The target was RsfS, the ribosomal silencing factor from Bacteroidota. Its site combined a largely hydrophobic face of beta strands with a neighbouring helical stretch and the loops around them, and the binder was a nanobody.

Target sequence: MIKKPKVADAQTLVKVINDSLLEKKGEDILILDLKKTGTSVCDYFVICTGKSETHVNTLAQYVEHNVQEVLKDKPWQKEGYENKEWILLDYVNVIVHVFQAKSRNFYRLEQLWADGEVIAI

Starting nanobody: QVQLVESGGGSVQAGGSLRLSCAASGNIDGIVEMGWFRQGPGKEREGVASIFVPPDFGYYTDSVKGRFTISQDNAKNTIYLQMNSLKPEDTAMYFCAGRGVEEDEYGEPKGVEYWGRGTQVTVSS

This is the structural model for those sequences.
Amino acid sequence: MIKKPKVADAQTLVKVINDSLLEKKGEDILILDLKKTGTSVCDYFVICTGKSETHVNTLAQYVEHNVQEVLKDKPWQKEGYENKEWILLDYVNVIVHVFQAKSRNFYRLEQLWADGEVIAI
Amino acid sequence: QVQLVESGGGSVQAGGSLRLSCAASGNIDGIVEMGWFRQGPGKEREGVASIFVPPDFGYYTDSVKGRFTISQDNAKNTIYLQMNSLKPEDTAMYFCAGRGVEEDEYGEPKGVEYWGRGTQVTVSS
Repeated sequence: MIKKPKVADAQTLVKVINDSLLEKKGEDILILDLKKTGTSVCDYFVICTGKSETHVNTLAQYVEHNVQEVLKDKPWQKEGYENKEWILLDYVNVIVHVFQAKSRNFYRLEQLWADGEVIAI
Repeated sequence: QVQLVESGGGSVQAGGSLRLSCAASGNIDGIVEMGWFRQGPGKEREGVASIFVPPDFGYYTDSVKGRFTISQDNAKNTIYLQMNSLKPEDTAMYFCAGRGVEEDEYGEPKGVEYWGRGTQVTVSS
């Protein structure tokens, strides 16, 4: 019997992402659990602010590196590496958002999803 | 004051394709995310796909990845759901939704959502 590869548990993935962002000094890290909103497409948003284009890029790349090394997982898709104002990493059940502050203040994802549950790790 | 109108539903055989459209009108300036949701017979409503506007980034529930594509036309205030390789389990009423931030009566930001009336998709085996 051929077993399918295991997808990392979403909570474990969120932990590795959060640790990666902390290690590279990501700012204002926020984890939203969206499962009980009734109107979400994914389970978690992980939201972080970087100080500059370079810092946003470093944060996102380090997340990708660590998730690959620790969990052997990669994003289904990714966006925003060209402009580095908002990089998105789509891990299916978890979407990572790495913003510059201006873009984060414009989109206001925490108010947009205020019915989500803030998770402390 | 926000109206969302879906179209493009219908009947198709398994393996077929349909393209859904959702036209938004009214006071839409505060909407920054739009999406598609569905409810099959006797089931709870579930998310299908969502798109941020901008940066034109779509994301999907696992069961439709690789088969469905969400997109937008800003000039028409319209989003689309291209549904390929349709399966009988995709049979559902498909709803368009928009999500934004508005101010409440005290001037505080509040998340709001708007819903269309739905369009039926039926996939026969």

All structures and effects on binding were computed, and none was measured. Numbering runs sequentially along each chain and follows no antibody scheme.

At the start, the binder's CDR2 covered the strands: F52 lay against target F45, W86, H97 and helical L109, F57 against target Q77, E79 and L88, and Y59 against target V41, F45 and I95. CDR1 and CDR3 met the region around target L112 and W113, while framework residues touched the edges of the site. Each mutant was made from, and compared with, the best design so far, called the working design.

The first mutant combined V to L at position 32 with F to I at position 52, and its predicted affinity worsened greatly. V32 in CDR1 had rested on target L112, and F52 in CDR2 had filled the patch around target W86. The mutant could not be placed reliably on the target. Losing the aromatic ring was a plausible cause, but the two mutations were not separated.

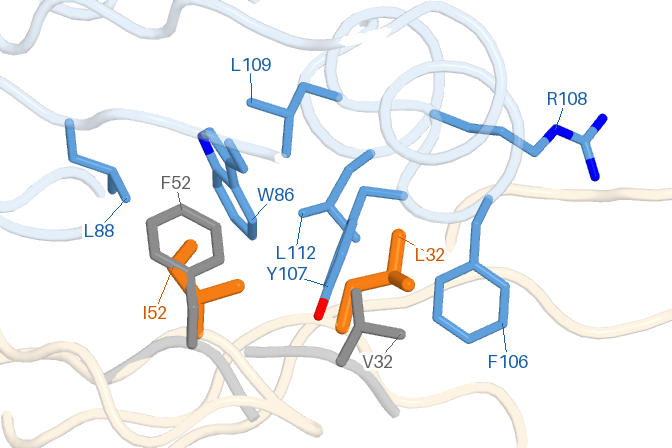
V to L at position 32 and F to I at position 52, overlaid on the earlier pose, with old side chains gray, new ones orange and target residues, including W86, L109 and L112, blue. Dashes in these pictures mark polar contacts in a single prediction; the text counts only contacts that most of the models share.

Given P to A at position 54, the binder was predicted to bind better. This CDR2 proline had made a backbone hydrogen bond to target Y107, whereas alanine packed against that residue. Binder S50 gained contact with target V41 and binder F57 with target D90, while the salt bridge from binder K65 to D90 disappeared. Removing the proline's constraint may have let the loop settle more closely onto the site. This mutant became the working design.

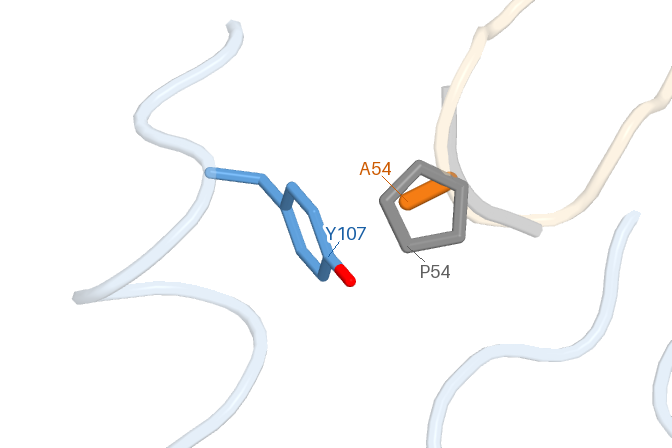
P to A at position 54, beside target Y107.

Computed affinity following F to Y at position 52 decreased sharply. Tyrosine kept the contacts with target W86, L88, H97 and L109 but lost F45. The packing just gained by binder S50, A54 and F57 also went, although the K65 salt bridge returned. The added hydroxyl probably fitted poorly in this mostly nonpolar patch and displaced CDR2.

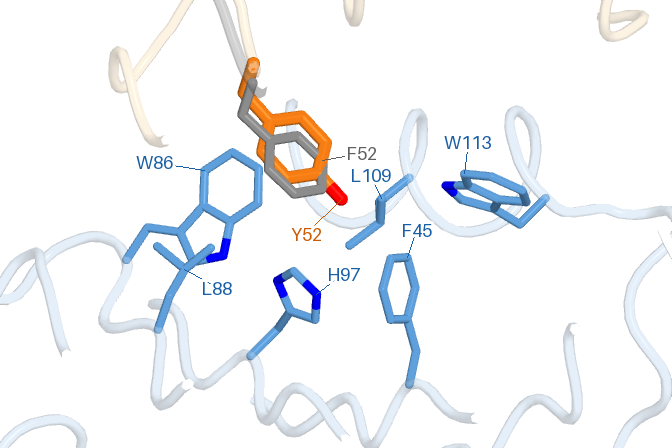
F to Y at position 52, among target F45, W86, L88, H97 and L109.

With R to K at position 99 and E to R at position 103, both in CDR3, the modelled association improved. Lysine still lay against target L112 and W113, but gave up arginine's hydrogen bonds to target T39 and the L112 backbone, and its salt bridge with target D115. Binder E103 had made no lasting contact, while R103 sat near the similarly charged target R108. Binder E113 also lost a hydrogen bond to T39. These contacts did not explain the gain. Both mutations were carried forward.

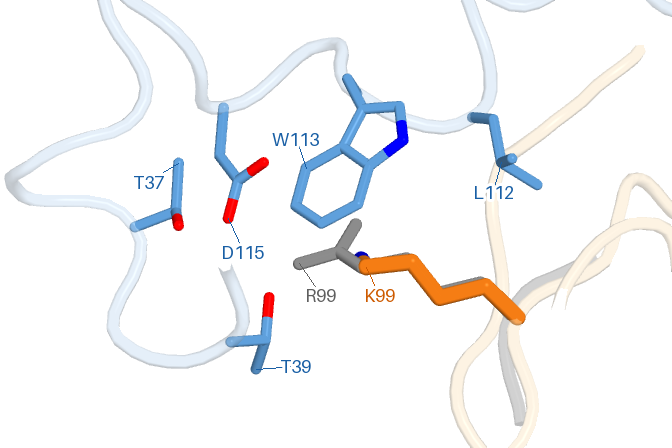
R to K at position 99, near target T39, L112, W113 and D115.

The mutant with P to Y at position 55 and Y to F at position 59, modelled with the target, was a much weaker binder. In CDR2, Y55 kept target W86, added a hydrogen bond to its backbone and exchanged target L88 for E79. Binder Y59 had touched target V41, C42, F45 and I95, but F59 retained only I95. New contacts elsewhere, with target T39 and S40, did not compensate. The thinner packing at position 59 may have mattered, though so may the loss of the proline.

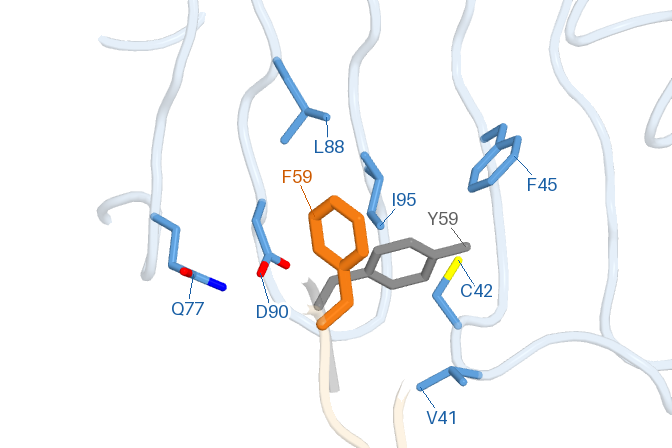
Y to F at position 59, with target V41, C42, F45 and I95.

Next came G to A at position 100 with V to L at position 101, and predicted affinity improved. In CDR3, A100 only grazed target L112, as glycine had. The longer L101 kept target R108 and L112 and also reached Q111. Binder F37 gained target V41 and binder E113 recovered its hydrogen bond to target T39, while binder P55 lost target L88. Leucine may have covered the helical surface more fully, or alanine may have stiffened the loop. Both entered the working design.

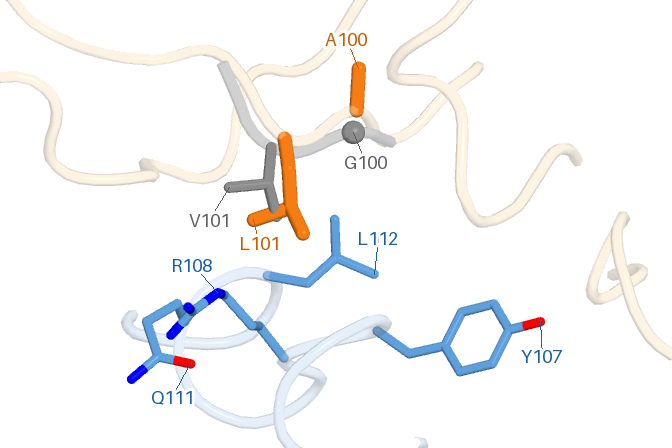
G to A at position 100 and V to L at position 101, beside target Y107, R108, Q111 and L112.

Given G to K at position 58 and P to W at position 109, the binder was expected to bind far worse. G58 in CDR2 had made a backbone hydrogen bond to target Q77, and P109 in CDR3 had leaned on target R108. No dependable complex emerged for the mutant. Glycine and proline often set loop shape, so either bulky replacement could have distorted a binding loop.

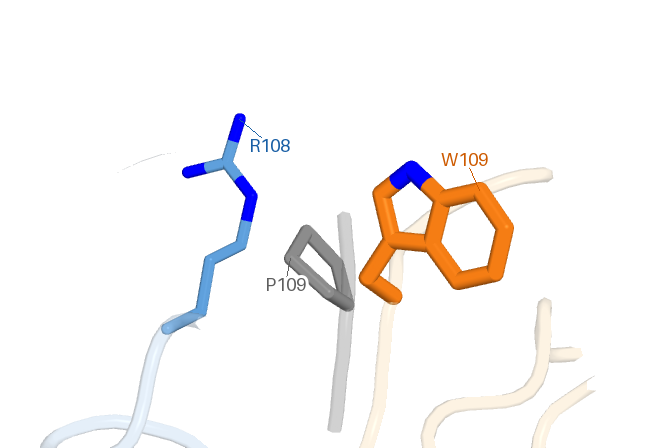
P to W at position 109, overlaid on the earlier pose near target R108.

Predicted affinity following A to F at position 54 and F to L at position 57 fell steeply. Binder A54 had touched target Y107, and F57 had spread across target Q77, K78, E79, L88 and D90. The mutant's position on the target was uncertain. Crowding beside Y107 and the loss of a flat ring over the strands were both possible causes.

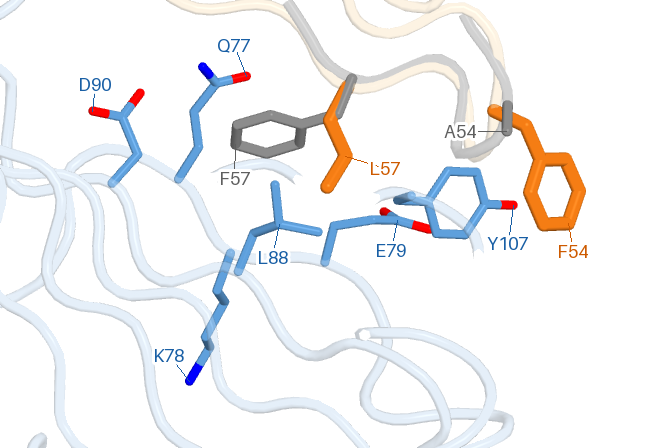
A to F at position 54 and F to L at position 57, overlaid on the earlier pose with target Q77, E79, L88 and Y107.

With S to W at position 50 and L to W at position 101, the computed association deteriorated greatly. W50 in CDR2 kept target V41, reached target W113 and hydrogen-bonded to the backbone of target T39. W101 kept leucine's partners and added a hydrogen bond to the backbone of target Y107. The binder's K65 salt bridge returned, but its F37 lost V41 and its E113 lost T39. The large rings may have made their contacts at the expense of the surrounding fit.

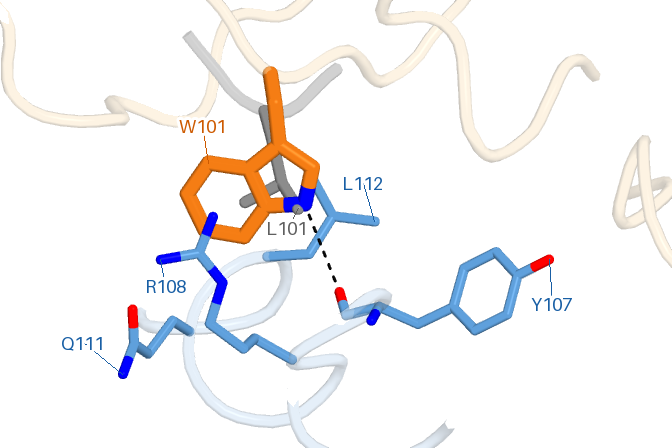
L to W at position 101, beside target Y107, R108, Q111 and L112.

The mutant carrying P to F at position 55 and F to K at position 57 was modelled as a far weaker binder. Binder P55 had rested on target W86, and F57 on the strands around target L88. Lysine might seem suited to the nearby target E79 and D90, but there was no trustworthy pose to support such a pairing. Both ring packing and loop shape may have suffered.

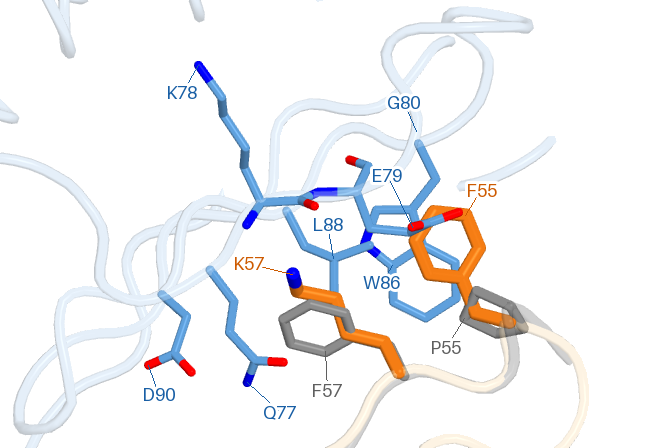
P to F at position 55 and F to K at position 57, overlaid on the earlier pose with target E79, W86, L88 and D90.

Another mutant paired F to W at position 52 with K to Q at position 99, and predicted affinity worsened severely. Binder F52 had occupied the hydrophobic patch on the strands, and K99 had lain along target L112 and W113. With no reliable placement of the mutant, the effects of the larger ring and the lost charge could not be told apart.

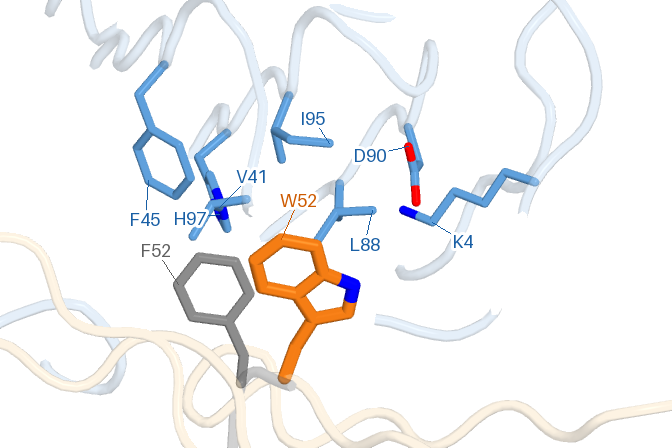
F to W at position 52, with target V41, F45, L88, I95 and H97.

Given E to P at position 33 and F to Y at position 57, the binder was predicted to bind much worse. E33 in CDR1 had both packed against and hydrogen-bonded to target W113, while F57 had covered the strands. The mutant's binding geometry was unresolved. Proline removed a polar side chain and restricted the backbone, and tyrosine added a hydroxyl needing room, so either could have been responsible.

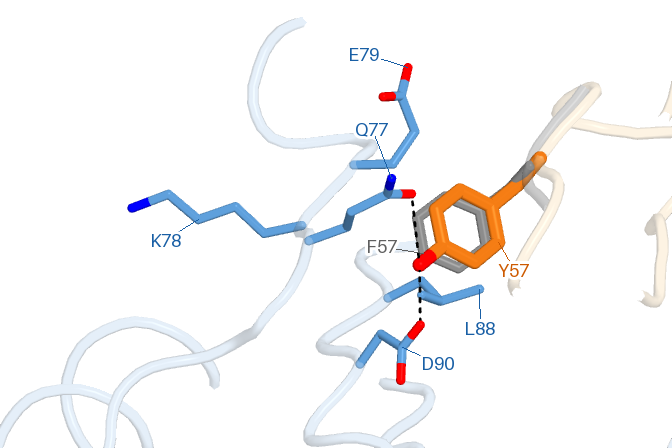
F to Y at position 57, near target Q77, K78, E79, L88 and D90.

Computed affinity following Y to R at position 59 decreased greatly. Arginine still touched target F45 and I95 but lost V41 and C42. Binder E33, F37 and F52 lost packing with target W113, V41 and F45, respectively. Binder K99 gained a hydrogen bond to target T39 and a salt bridge with target D115, which did not offset this. A flexible, charged side chain apparently suited this nonpolar patch poorly.

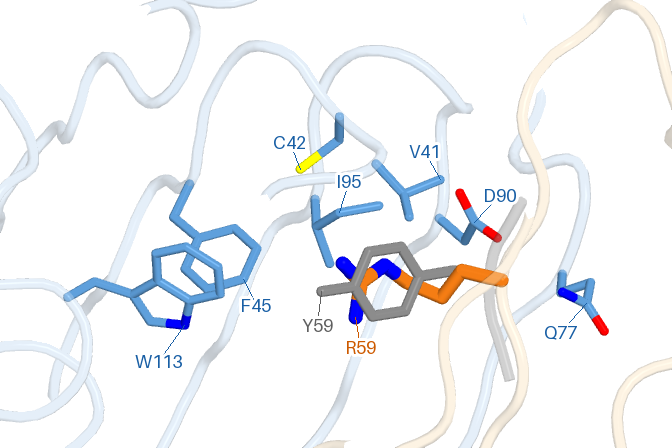
Y to R at position 59, among target V41, C42, F45 and I95.

With F to W at position 52 alone, the modelled association deteriorated sharply. Tryptophan kept target F45, W86, L88 and H97 but lost L109. Binder E33, A54 and Y59 lost packing with target W113, Y107 and C42, respectively. As with tyrosine, a side chain larger than phenylalanine seemed to disturb the neighbouring contacts.

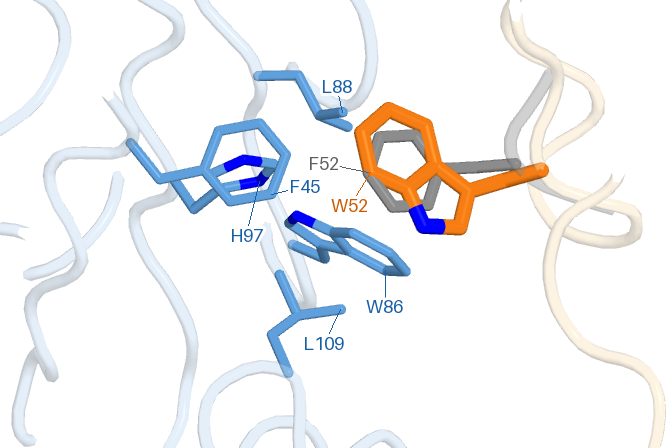
F to W at position 52, among target F45, W86, L88, H97 and L109.

The mutant with A to S at position 54 and Y to V at position 59 was, as modelled, a much weaker binder. Where alanine had packed against target Y107, serine only brushed Y107 and W86. V59 held target V41 but no longer reached C42, F45 or I95, and binder E33, F37 and S50 also lost packing. Valine was probably too short, though serine may have shared the blame.

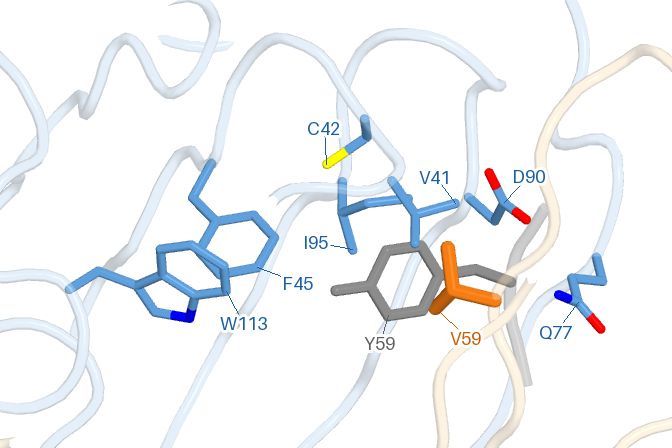
Y to V at position 59, with target V41, C42, F45 and I95.

The best design overall carried P to A at position 54, R to K at position 99, G to A at position 100, V to L at position 101 and E to R at position 103. It was predicted to bind far better than the start, with a confidently modelled interface.

Final nanobody: QVQLVESGGGSVQAGGSLRLSCAASGNIDGIVEMGWFRQGPGKEREGVASIFVAPDFGYYTDSVKGRFTISQDNAKNTIYLQMNSLKPEDTAMYFCAGKALERDEYGEPKGVEYWGRGTQVTVSS

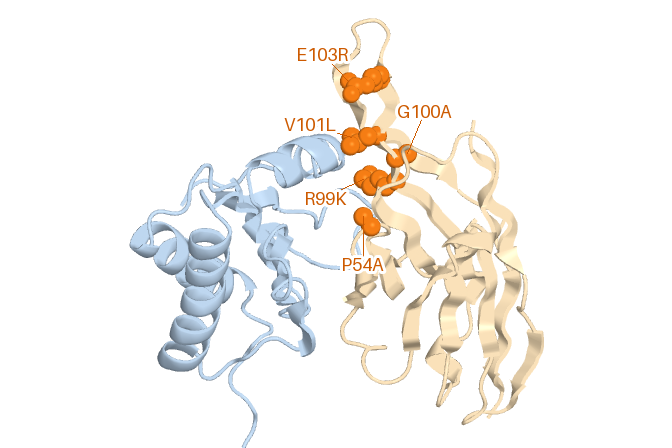
The whole final complex, with the target pale blue, the binder pale orange and the side chains that differ from the start as orange spheres.

For this target, the predictions favored closely fitted aromatic packing from the binder's CDR2. The clearest cases were phenylalanine at position 52, between target F45, W86 and L109, and tyrosine at position 59, across target V41, C42, F45 and I95. Binder F57 also appeared important, as did P55, G58 and E33, but these were changed only in pairs. The predictions preferred a small alanine at position 54 against target Y107, and the combination of binder K99, A100, L101 and R103 near target R108 to W113, where individual contributions remained unknown. They disfavored tyrosine or tryptophan at position 52, arginine at position 59, and every pair that introduced a new aromatic ring into CDR2 or CDR3. Extra hydrogen bonds and salt bridges did not rescue predicted binding when the existing packing was disturbed.